# Changing a nanobody's interface with a thioredoxin domain

The target is a thioredoxin domain-containing protein from Thermodesulfobacteriota.

Target sequence: MFTAIQDMDFRSTVQSLETGVIIFVKKLCPHCKNMLKVLEKFQAIIPGVPVFTVDSEECPNSMDLAGVERVPTVCVVKKGEISAQKNGLMNPREMAAFYEAA

Starting nanobody, numbered sequentially along the chain: QVQLQESGGGLVQPGGSLRLSCAASGSTSNIFSMGWYRQAPGKQREQVATITRDGNTNYADSVKGRFTISRDNAKNTVYLQMNSLKPEDTAVYYCNARYYKDPYEFRRSWGQGTQVTVSS

Backbone model:
Amino acid sequence: MFTAIQDMDFRSTVQSLETGVIIFVKKLCPHCKNMLKVLEKFQAIIPGVPVFTVDSEECPNSMDLAGVERVPTVCVVKKGEISAQKNGLMNPREMAAFYEAA
Amino acid sequence: QVQLQESGGGLVQPGGSLRLSCAASGSTSNIFSMGWYRQAPGKQREQVATITRDGNTNYADSVKGRFTISRDNAKNTVYLQMNSLKPEDTAVYYCNARYYKDPYEFRRSWGQGTQVTVSS
Repeated sequence: MFTAIQDMDFRSTVQSLETGVIIFVKKLCPHCKNMLKVLEKFQAIIPGVPVFTVDSEECPNSMDLAGVERVPTVCVVKKGEISAQKNGLMNPREMAAFYEAA
Repeated sequence: QVQLQESGGGLVQPGGSLRLSCAASGSTSNIFSMGWYRQAPGKQREQVATITRDGNTNYADSVKGRFTISRDNAKNTVYLQMNSLKPEDTAVYYCNARYYKDPYEFRRSWGQGTQVTVSS
């Protein structure tokens, strides 16, 4: 289970990360559940990358700050900034490639 | 889909109060947050206050302690109570709702705006 970011903490959390992955999700979302499992496998492929969740229904300001309008959406954070984002599904190898190219 | 009707704007002296209302109609069960944004002439639209389905609120720093967003459980209506108004609060205030388009995509609806003018 990944750490959930609250709306008021989103900006400071992003700014504090040398590297990380943030996924926007919502309740009752099959694609979100699938992508969460992909991120668990991703962590086995690239150890040491923290992964966080944002509940899009409770975090409207986080959605605005990240420019997110769909779930699931994965954001890669590097050096305190969102360097890339992608919505939809990936397999674990695609996620690892996405992370490395970010 | 979701229509928003704003009311309650007007002219008020500095230090005064106004209460804005925004009634949502249409597919309101899909709404997961509502809020107020404002735009002064020559400036970008900025977030003022938001409220989520679970009742979590967020405010711009410039209005904290003076403005309160609330929701009427029975009417699909949100309110913005604006106290201690300043000339800097002069703007067109827009209601906003966020709702599901489908299980994965979110959309916004905007009201037409209501003018708030704070002037002596």

Every structure here, and the effect of every change, is inferred from computer predictions rather than measured.

## 1. R98L

R98L is predicted to be very harmful, leaving no reliable model of the complex. In the starting design, our first incumbent, Arg98 of the binder's CDR3 loop lies against the target's Pro60 and forms a salt bridge with its Asp64. Leucine is shorter, branched and uncharged, so it cannot make the bridge and may not reach Pro60 either.

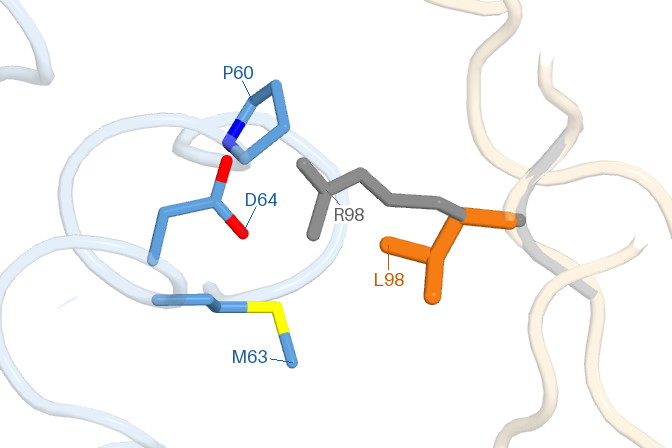
R98L laid onto the incumbent's pose near Pro60, Met63 and Asp64, with the old side chain gray, the new one orange and target residues blue. Here and below, any dashes link polar atoms that lie close in one sampled model; the text counts only contacts that most of the models share.

## 2. N58Q+R98K+Y100R

Together, N58Q+R98K+Y100R are predicted to be very harmful, and the mutant cannot be placed with confidence. The changes disturb CDR2's Asn58, which touches target Asn61, as well as Arg98 and CDR3's Tyr100, which rests on target Lys26 and Glu57. Lysine keeps the charge at 98, while arginine at 100 trades a flat ring for a positive charge near Lys26. No single change can be blamed.

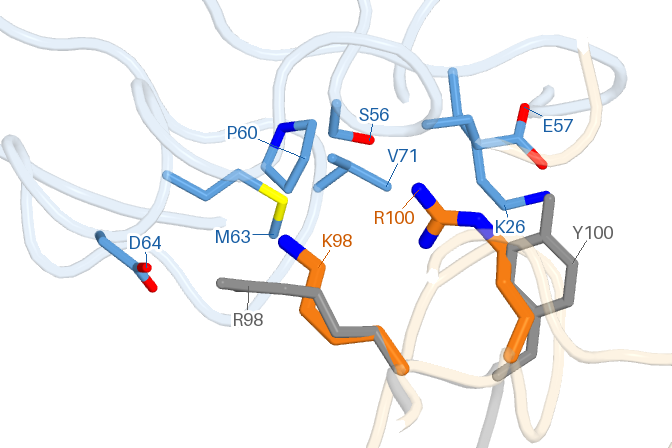
Y100R and R98K laid onto the incumbent's pose near target Lys26, Glu57, Pro60 and Asp64.

## 3. F106Y

Adding a hydroxyl with F106Y is predicted to be harmful. Like Phe106, the new CDR3 tyrosine sits against target Met63 and Glu69 and shares a backbone hydrogen bond with Glu69. It also gains hydrogen bonds to the target's Asp64 and Val68 backbone, while the binder's Pro103 loses its backbone bond to target Lys26. Extra bonds at one position may come at a cost elsewhere in the loop.

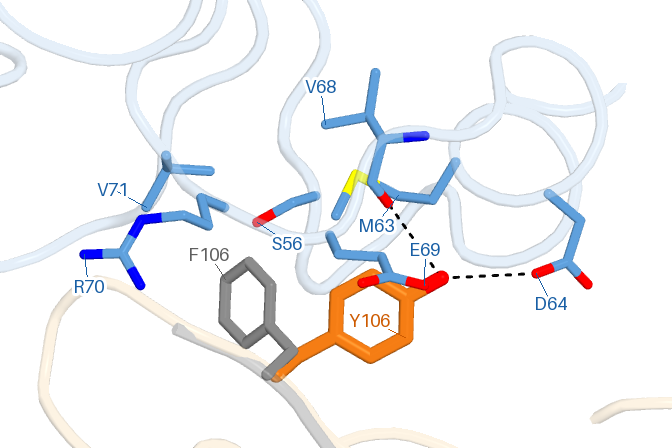
F106Y among target Met63, Asp64, Val68 and Glu69.

## 4. R98P

The prediction for R98P is very harmful, with no dependable binding mode. Proline has neither arginine's reach toward target Pro60 nor its charge for Asp64. It also restricts the backbone and removes an amide hydrogen, which could distort the base of CDR3.

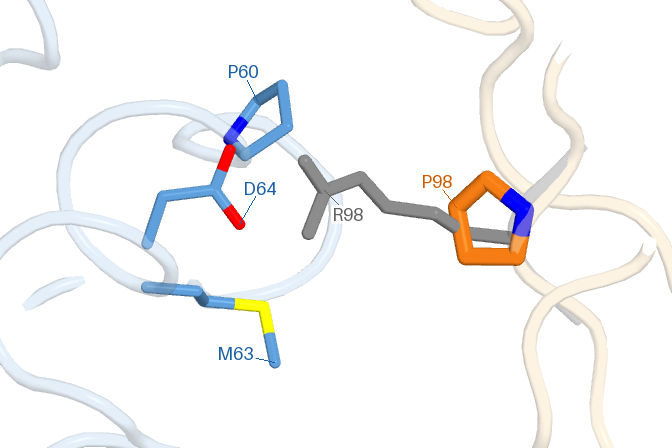
R98P laid onto the incumbent's pose beside target Pro60, Met63 and Asp64.

## 5. Y104F

Y104F removes just one oxygen, yet is predicted to be very harmful, and the mutant's placement becomes uncertain. Tyr104 in CDR3 leans on target Cys29, His31 and Val71 and bonds backbone to backbone with Val71. Phenylalanine could in principle do all of this, so the contacts do not explain the result.

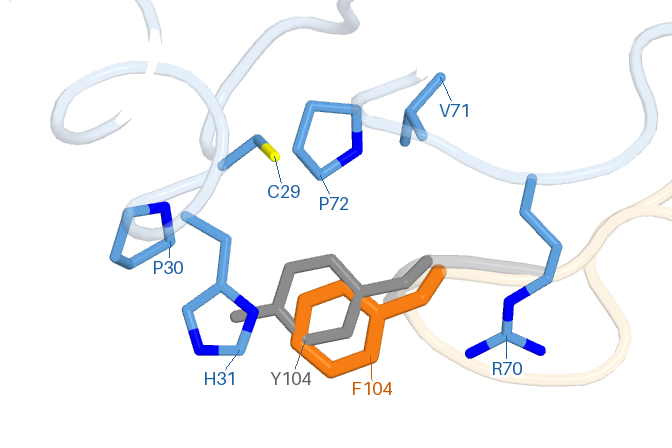
Y104F near target Cys29, His31 and Val71.

## 6. F32L+T52S+R108P

The combination F32L+T52S+R108P is predicted to be very harmful and yields no trustworthy complex. In the incumbent, CDR1's Phe32 touches target Glu57, CDR2's Thr52 hydrogen-bonds to Glu58 and nestles against Glu58 and Pro60, and CDR3's Arg108 pairs with Asp64. The mutant trims two packing side chains and removes a charge, and these effects cannot be separated.

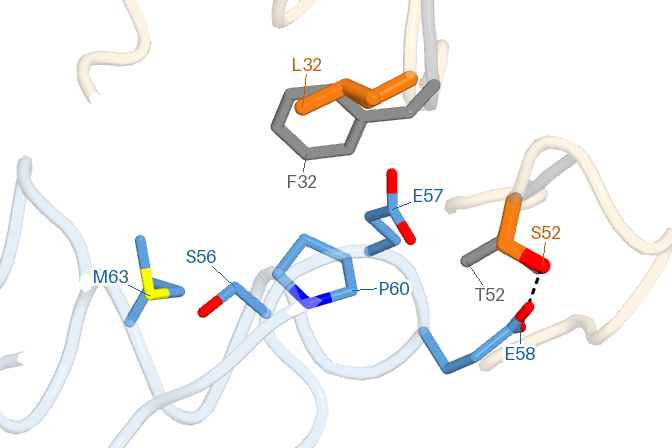
T52S and F32L beside target Glu57, Glu58 and Pro60.

## 7. F106R

F106R is predicted to be helpful, and this mutant becomes the incumbent. Arginine preserves phenylalanine's contacts with target Met63 and Glu69, including the backbone bond. Its charged tip adds salt bridges to the target's Asp64 and Glu69 and a hydrogen bond to the Pro60 backbone. A long, positive side chain seems well suited to this acidic patch, even though the binder's framework Tyr37 gives up its hydrogen bond to Asp64.

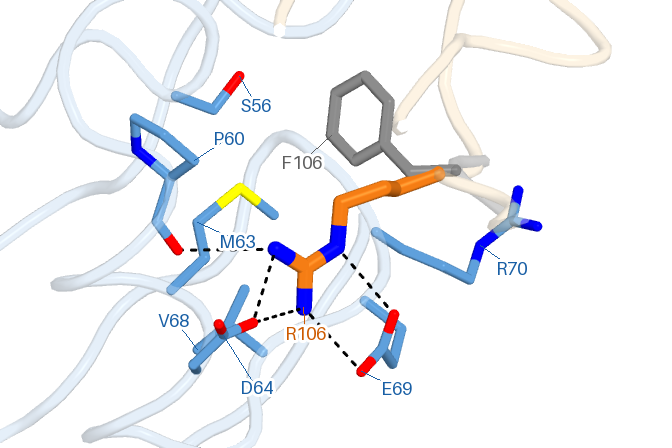
F106R among target Pro60, Met63, Asp64 and Glu69.

## 8. D54G

D54G is predicted to be harmless but brings no clear gain, so it is not kept. Asp54 in CDR2 holds a negative charge close to target Glu58. Glycine removes that charge and bonds to Glu58 through its backbone, while binder Arg98 gains a hydrogen bond to the backbone of target Pro60. The chemistry looks tidier, but the repulsion may have cost little to begin with.

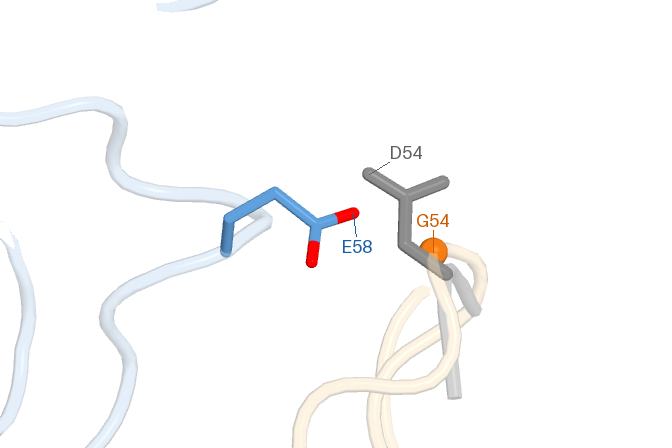
D54G next to target Glu58.

## 9. S33L

Enlarging a CDR1 residue with S33L is predicted to be very harmful. Leucine touches target Pro60 just as serine does, but the binder's Thr52 and Arg98 lose their packing against that proline, and Arg106 loses its bond to the proline's backbone. The extra bulk probably holds Pro60 away from these neighbours.

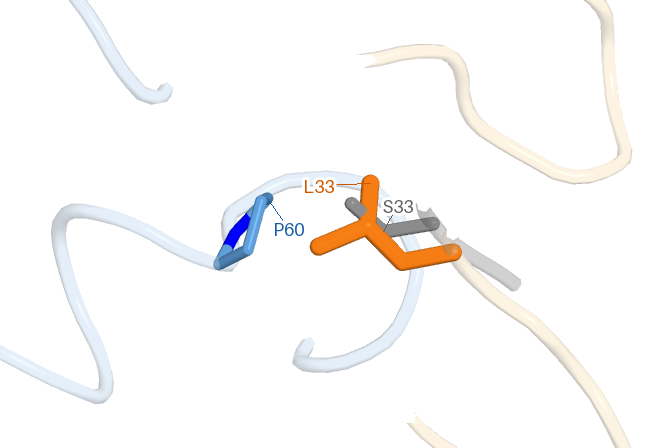
S33L next to target Pro60.

## 10. R98T

For R98T, the predicted effect is harmful. Threonine makes no lasting contact with the target, giving up both the packing on Pro60 and the salt bridge to Asp64. Binder Tyr100 picks up a contact with target Val71, which apparently does not compensate. As with leucine and proline, the side chain may be too short for this position.

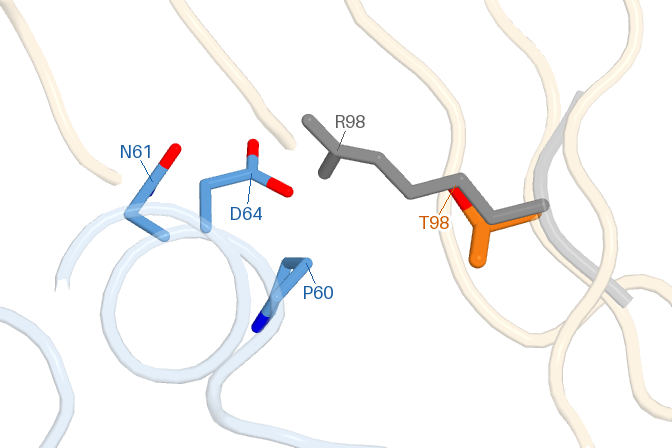
R98T near target Pro60, Asn61 and Asp64.

## 11. Y100I

Y100I is predicted to be very harmful, and no convincing complex emerges. The incumbent's Tyr100 lies against target Lys26 and Glu57 and hydrogen-bonds to Ser56. Isoleucine is hydrophobic, but its short, branched shape is probably a poor substitute for a flat ring against those long side chains.

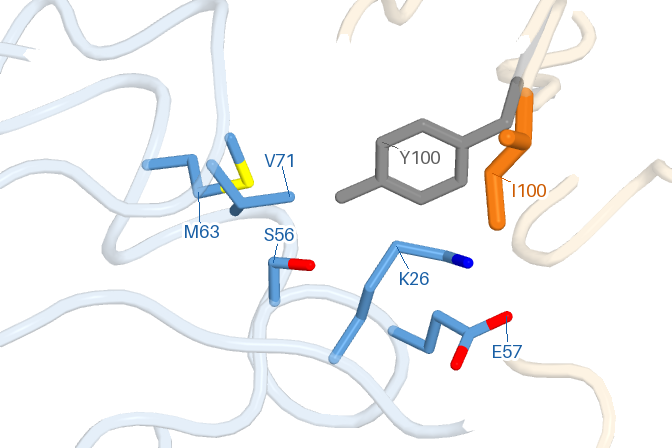
Y100I laid onto the incumbent's pose near target Lys26, Ser56 and Glu57.

## 12. R53Y

With R53Y, the change is predicted to be very harmful, leaving the binder's position in doubt. Arg53 in CDR2 forms a salt bridge with target Glu57. Tyrosine cannot supply the positive charge, and its rigid ring may fit poorly where a flexible chain sat.

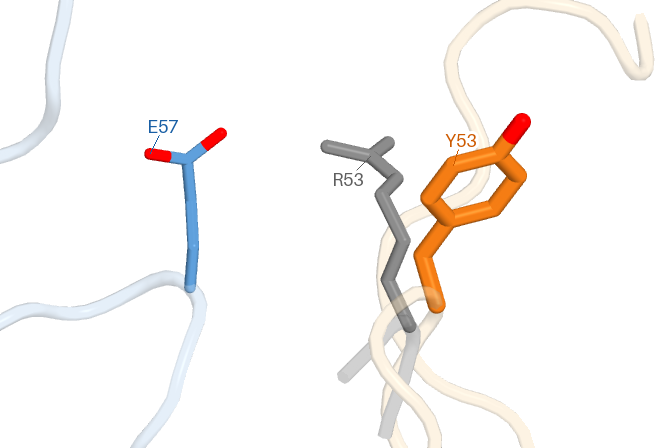
R53Y beside target Glu57.

## 13. Y100D

Y100D is predicted to be harmful. Aspartate gives up the ring's contacts and places a negative charge near target Glu57. Binder Asp54 gains a backbone bond to target Glu58, but three hydrogen bonds disappear: from binder Gln47 to target Asn61, from Pro103 to Lys26, and from Arg106 to Pro60. Lost packing and charge repulsion plausibly unsettle the wider interface.

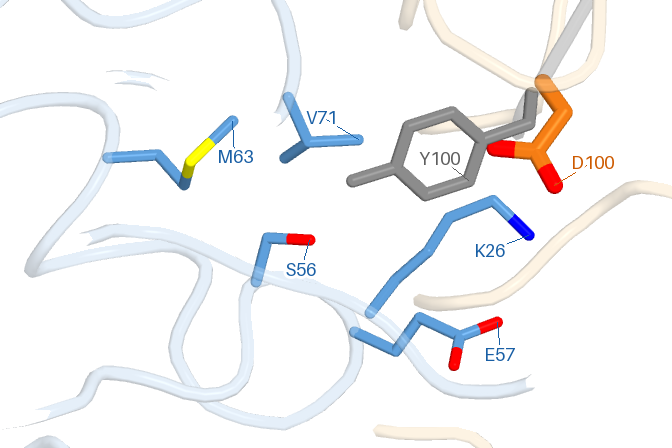
Y100D near target Lys26, Ser56 and Glu57.

## 14. D54G+R98M+Y104N

As a set, D54G+R98M+Y104N is predicted to be very helpful, and all three changes enter the incumbent. Gly54 again replaces a like-charge encounter with a backbone bond to target Glu58. Met98 loses the salt bridge to target Asp64 but, being long and unbranched, still reaches Pro60. Asn104 leaves target Cys29 and His31, keeps the backbone bond to Val71 and rests against that valine.

Elsewhere, binder Ser33 loses contact with target Pro60, and the Gln47 and Pro103 bonds to target Asn61 and Lys26 vanish. The contacts do not readily explain so large a gain, and no one change earns the credit, with D54G having been neutral alone. The mutant does show that a charge at 98 and a ring at 104 are dispensable in this setting.

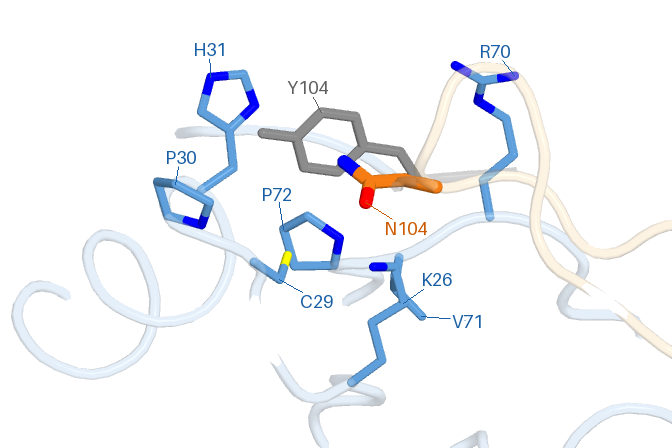
Y104N near target Cys29, His31 and Val71.

## 15. R53S+N56R+R106L

R53S+N56R+R106L is predicted to be very harmful, and the binder adopts a different pose. Ser53 has no steady partner in place of target Glu57. CDR2's Asn56 hydrogen-bonds to target Glu58 in the incumbent, whereas Arg56 only grazes Asp64. Leu106 abandons arginine's network for packing and a backbone bond with target Gln85. Losing several polar anchors at once probably frees the binder to move, though their individual roles remain unclear.

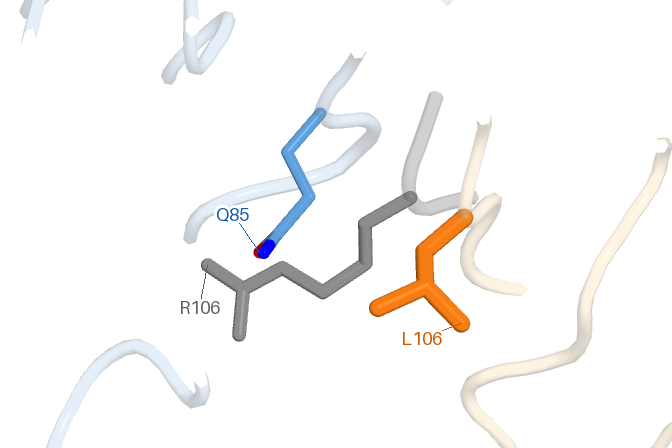
R106L near target Gln85, with the old binder laid onto the new pose.

## 16. Y100F

Removing a hydroxyl with Y100F is predicted to be helpful, and the change is carried forward. The hydrogen bond to target Ser56 goes, but the ring now packs against Ser56, Met63 and Val71 as well as Lys26 and Glu57. Without a polar tip to satisfy, it may settle more closely onto the hydrophobic residues. Alongside the isoleucine and aspartate mutants, this suggests that the ring is what matters here.

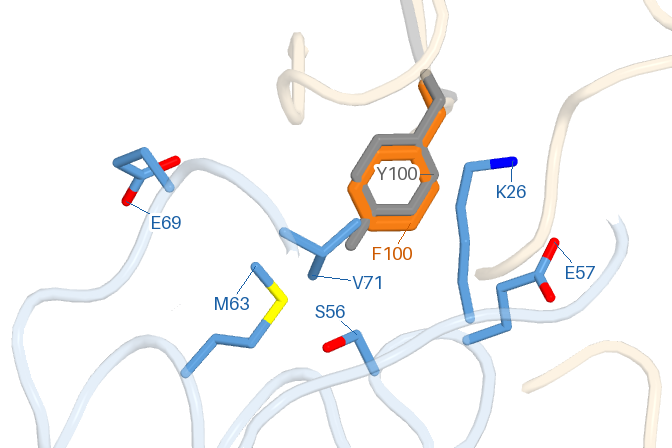
Y100F among target Lys26, Ser56, Glu57, Met63 and Val71.

## 17. R106F

Restoring the starting residue with R106F is predicted to be very harmful, with no credible placement on the target. Phenylalanine cannot reproduce arginine's salt bridges to target Asp64 and Glu69 or its bond to the Pro60 backbone. The starting design accommodates phenylalanine, but it also has Arg98 paired with Asp64. With methionine at 98, the binder may depend more heavily on Arg106.

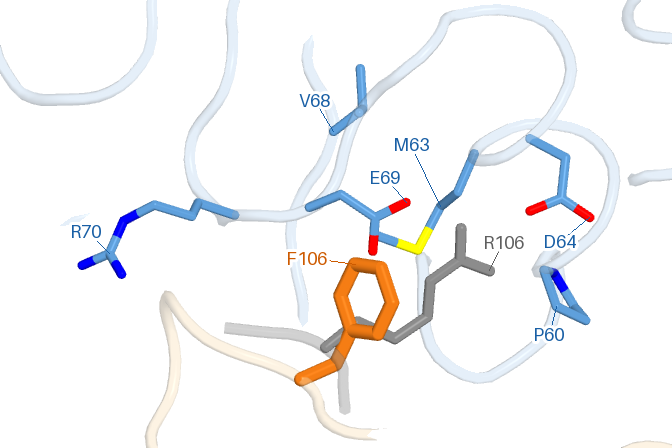
R106F laid onto the incumbent's pose near target Pro60, Met63, Asp64 and Glu69.

## What the predictions favor

The best design is mutant 16, carrying D54G+R98M+Y100F+Y104N+F106R. Its interface is modelled with confidence, and it is predicted to be far better than the start.

Final sequence: QVQLQESGGGLVQPGGSLRLSCAASGSTSNIFSMGWYRQAPGKQREQVATITRGGNTNYADSVKGRFTISRDNAKNTVYLQMNSLKPEDTAVYYCNAMYFKDPNERRRSWGQGTQVTVSS

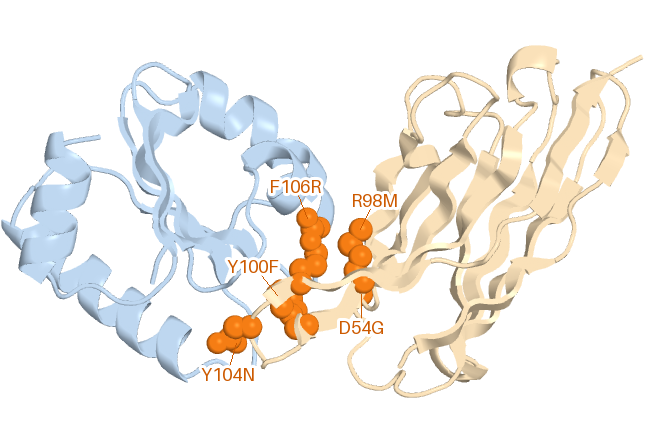
The whole final complex, with the target pale blue, the binder pale orange and the side chains that differ from the start as orange spheres.

The predictions favor positive charge facing the target's acidic residues. Binder Arg106 bridges Asp64 and Glu69, with Arg108 also meeting Asp64, while binder Glu105 complements the target's Arg70. Binder positions 104 and 106 add backbone bonds to target Val71 and Glu69, and a compact asparagine can serve at 104.

For packing, they favor an aromatic ring at binder position 100, preferably phenylalanine, reaching target Met63 and Val71. Position 98 appears to need a long side chain against target Pro60, either arginine or, in the final combination, methionine. In CDR2, Thr52, Gly54 and Asn56 offer uncharged hydrogen-bonding partners to target Glu58. Arg53 seems worth keeping, although its salt bridge is not among the final contacts.

The models argue against bulk at binder position 33, short or branched residues at 98, isoleucine or a negative charge at 100, phenylalanine at 104, and giving up the arginine at 106.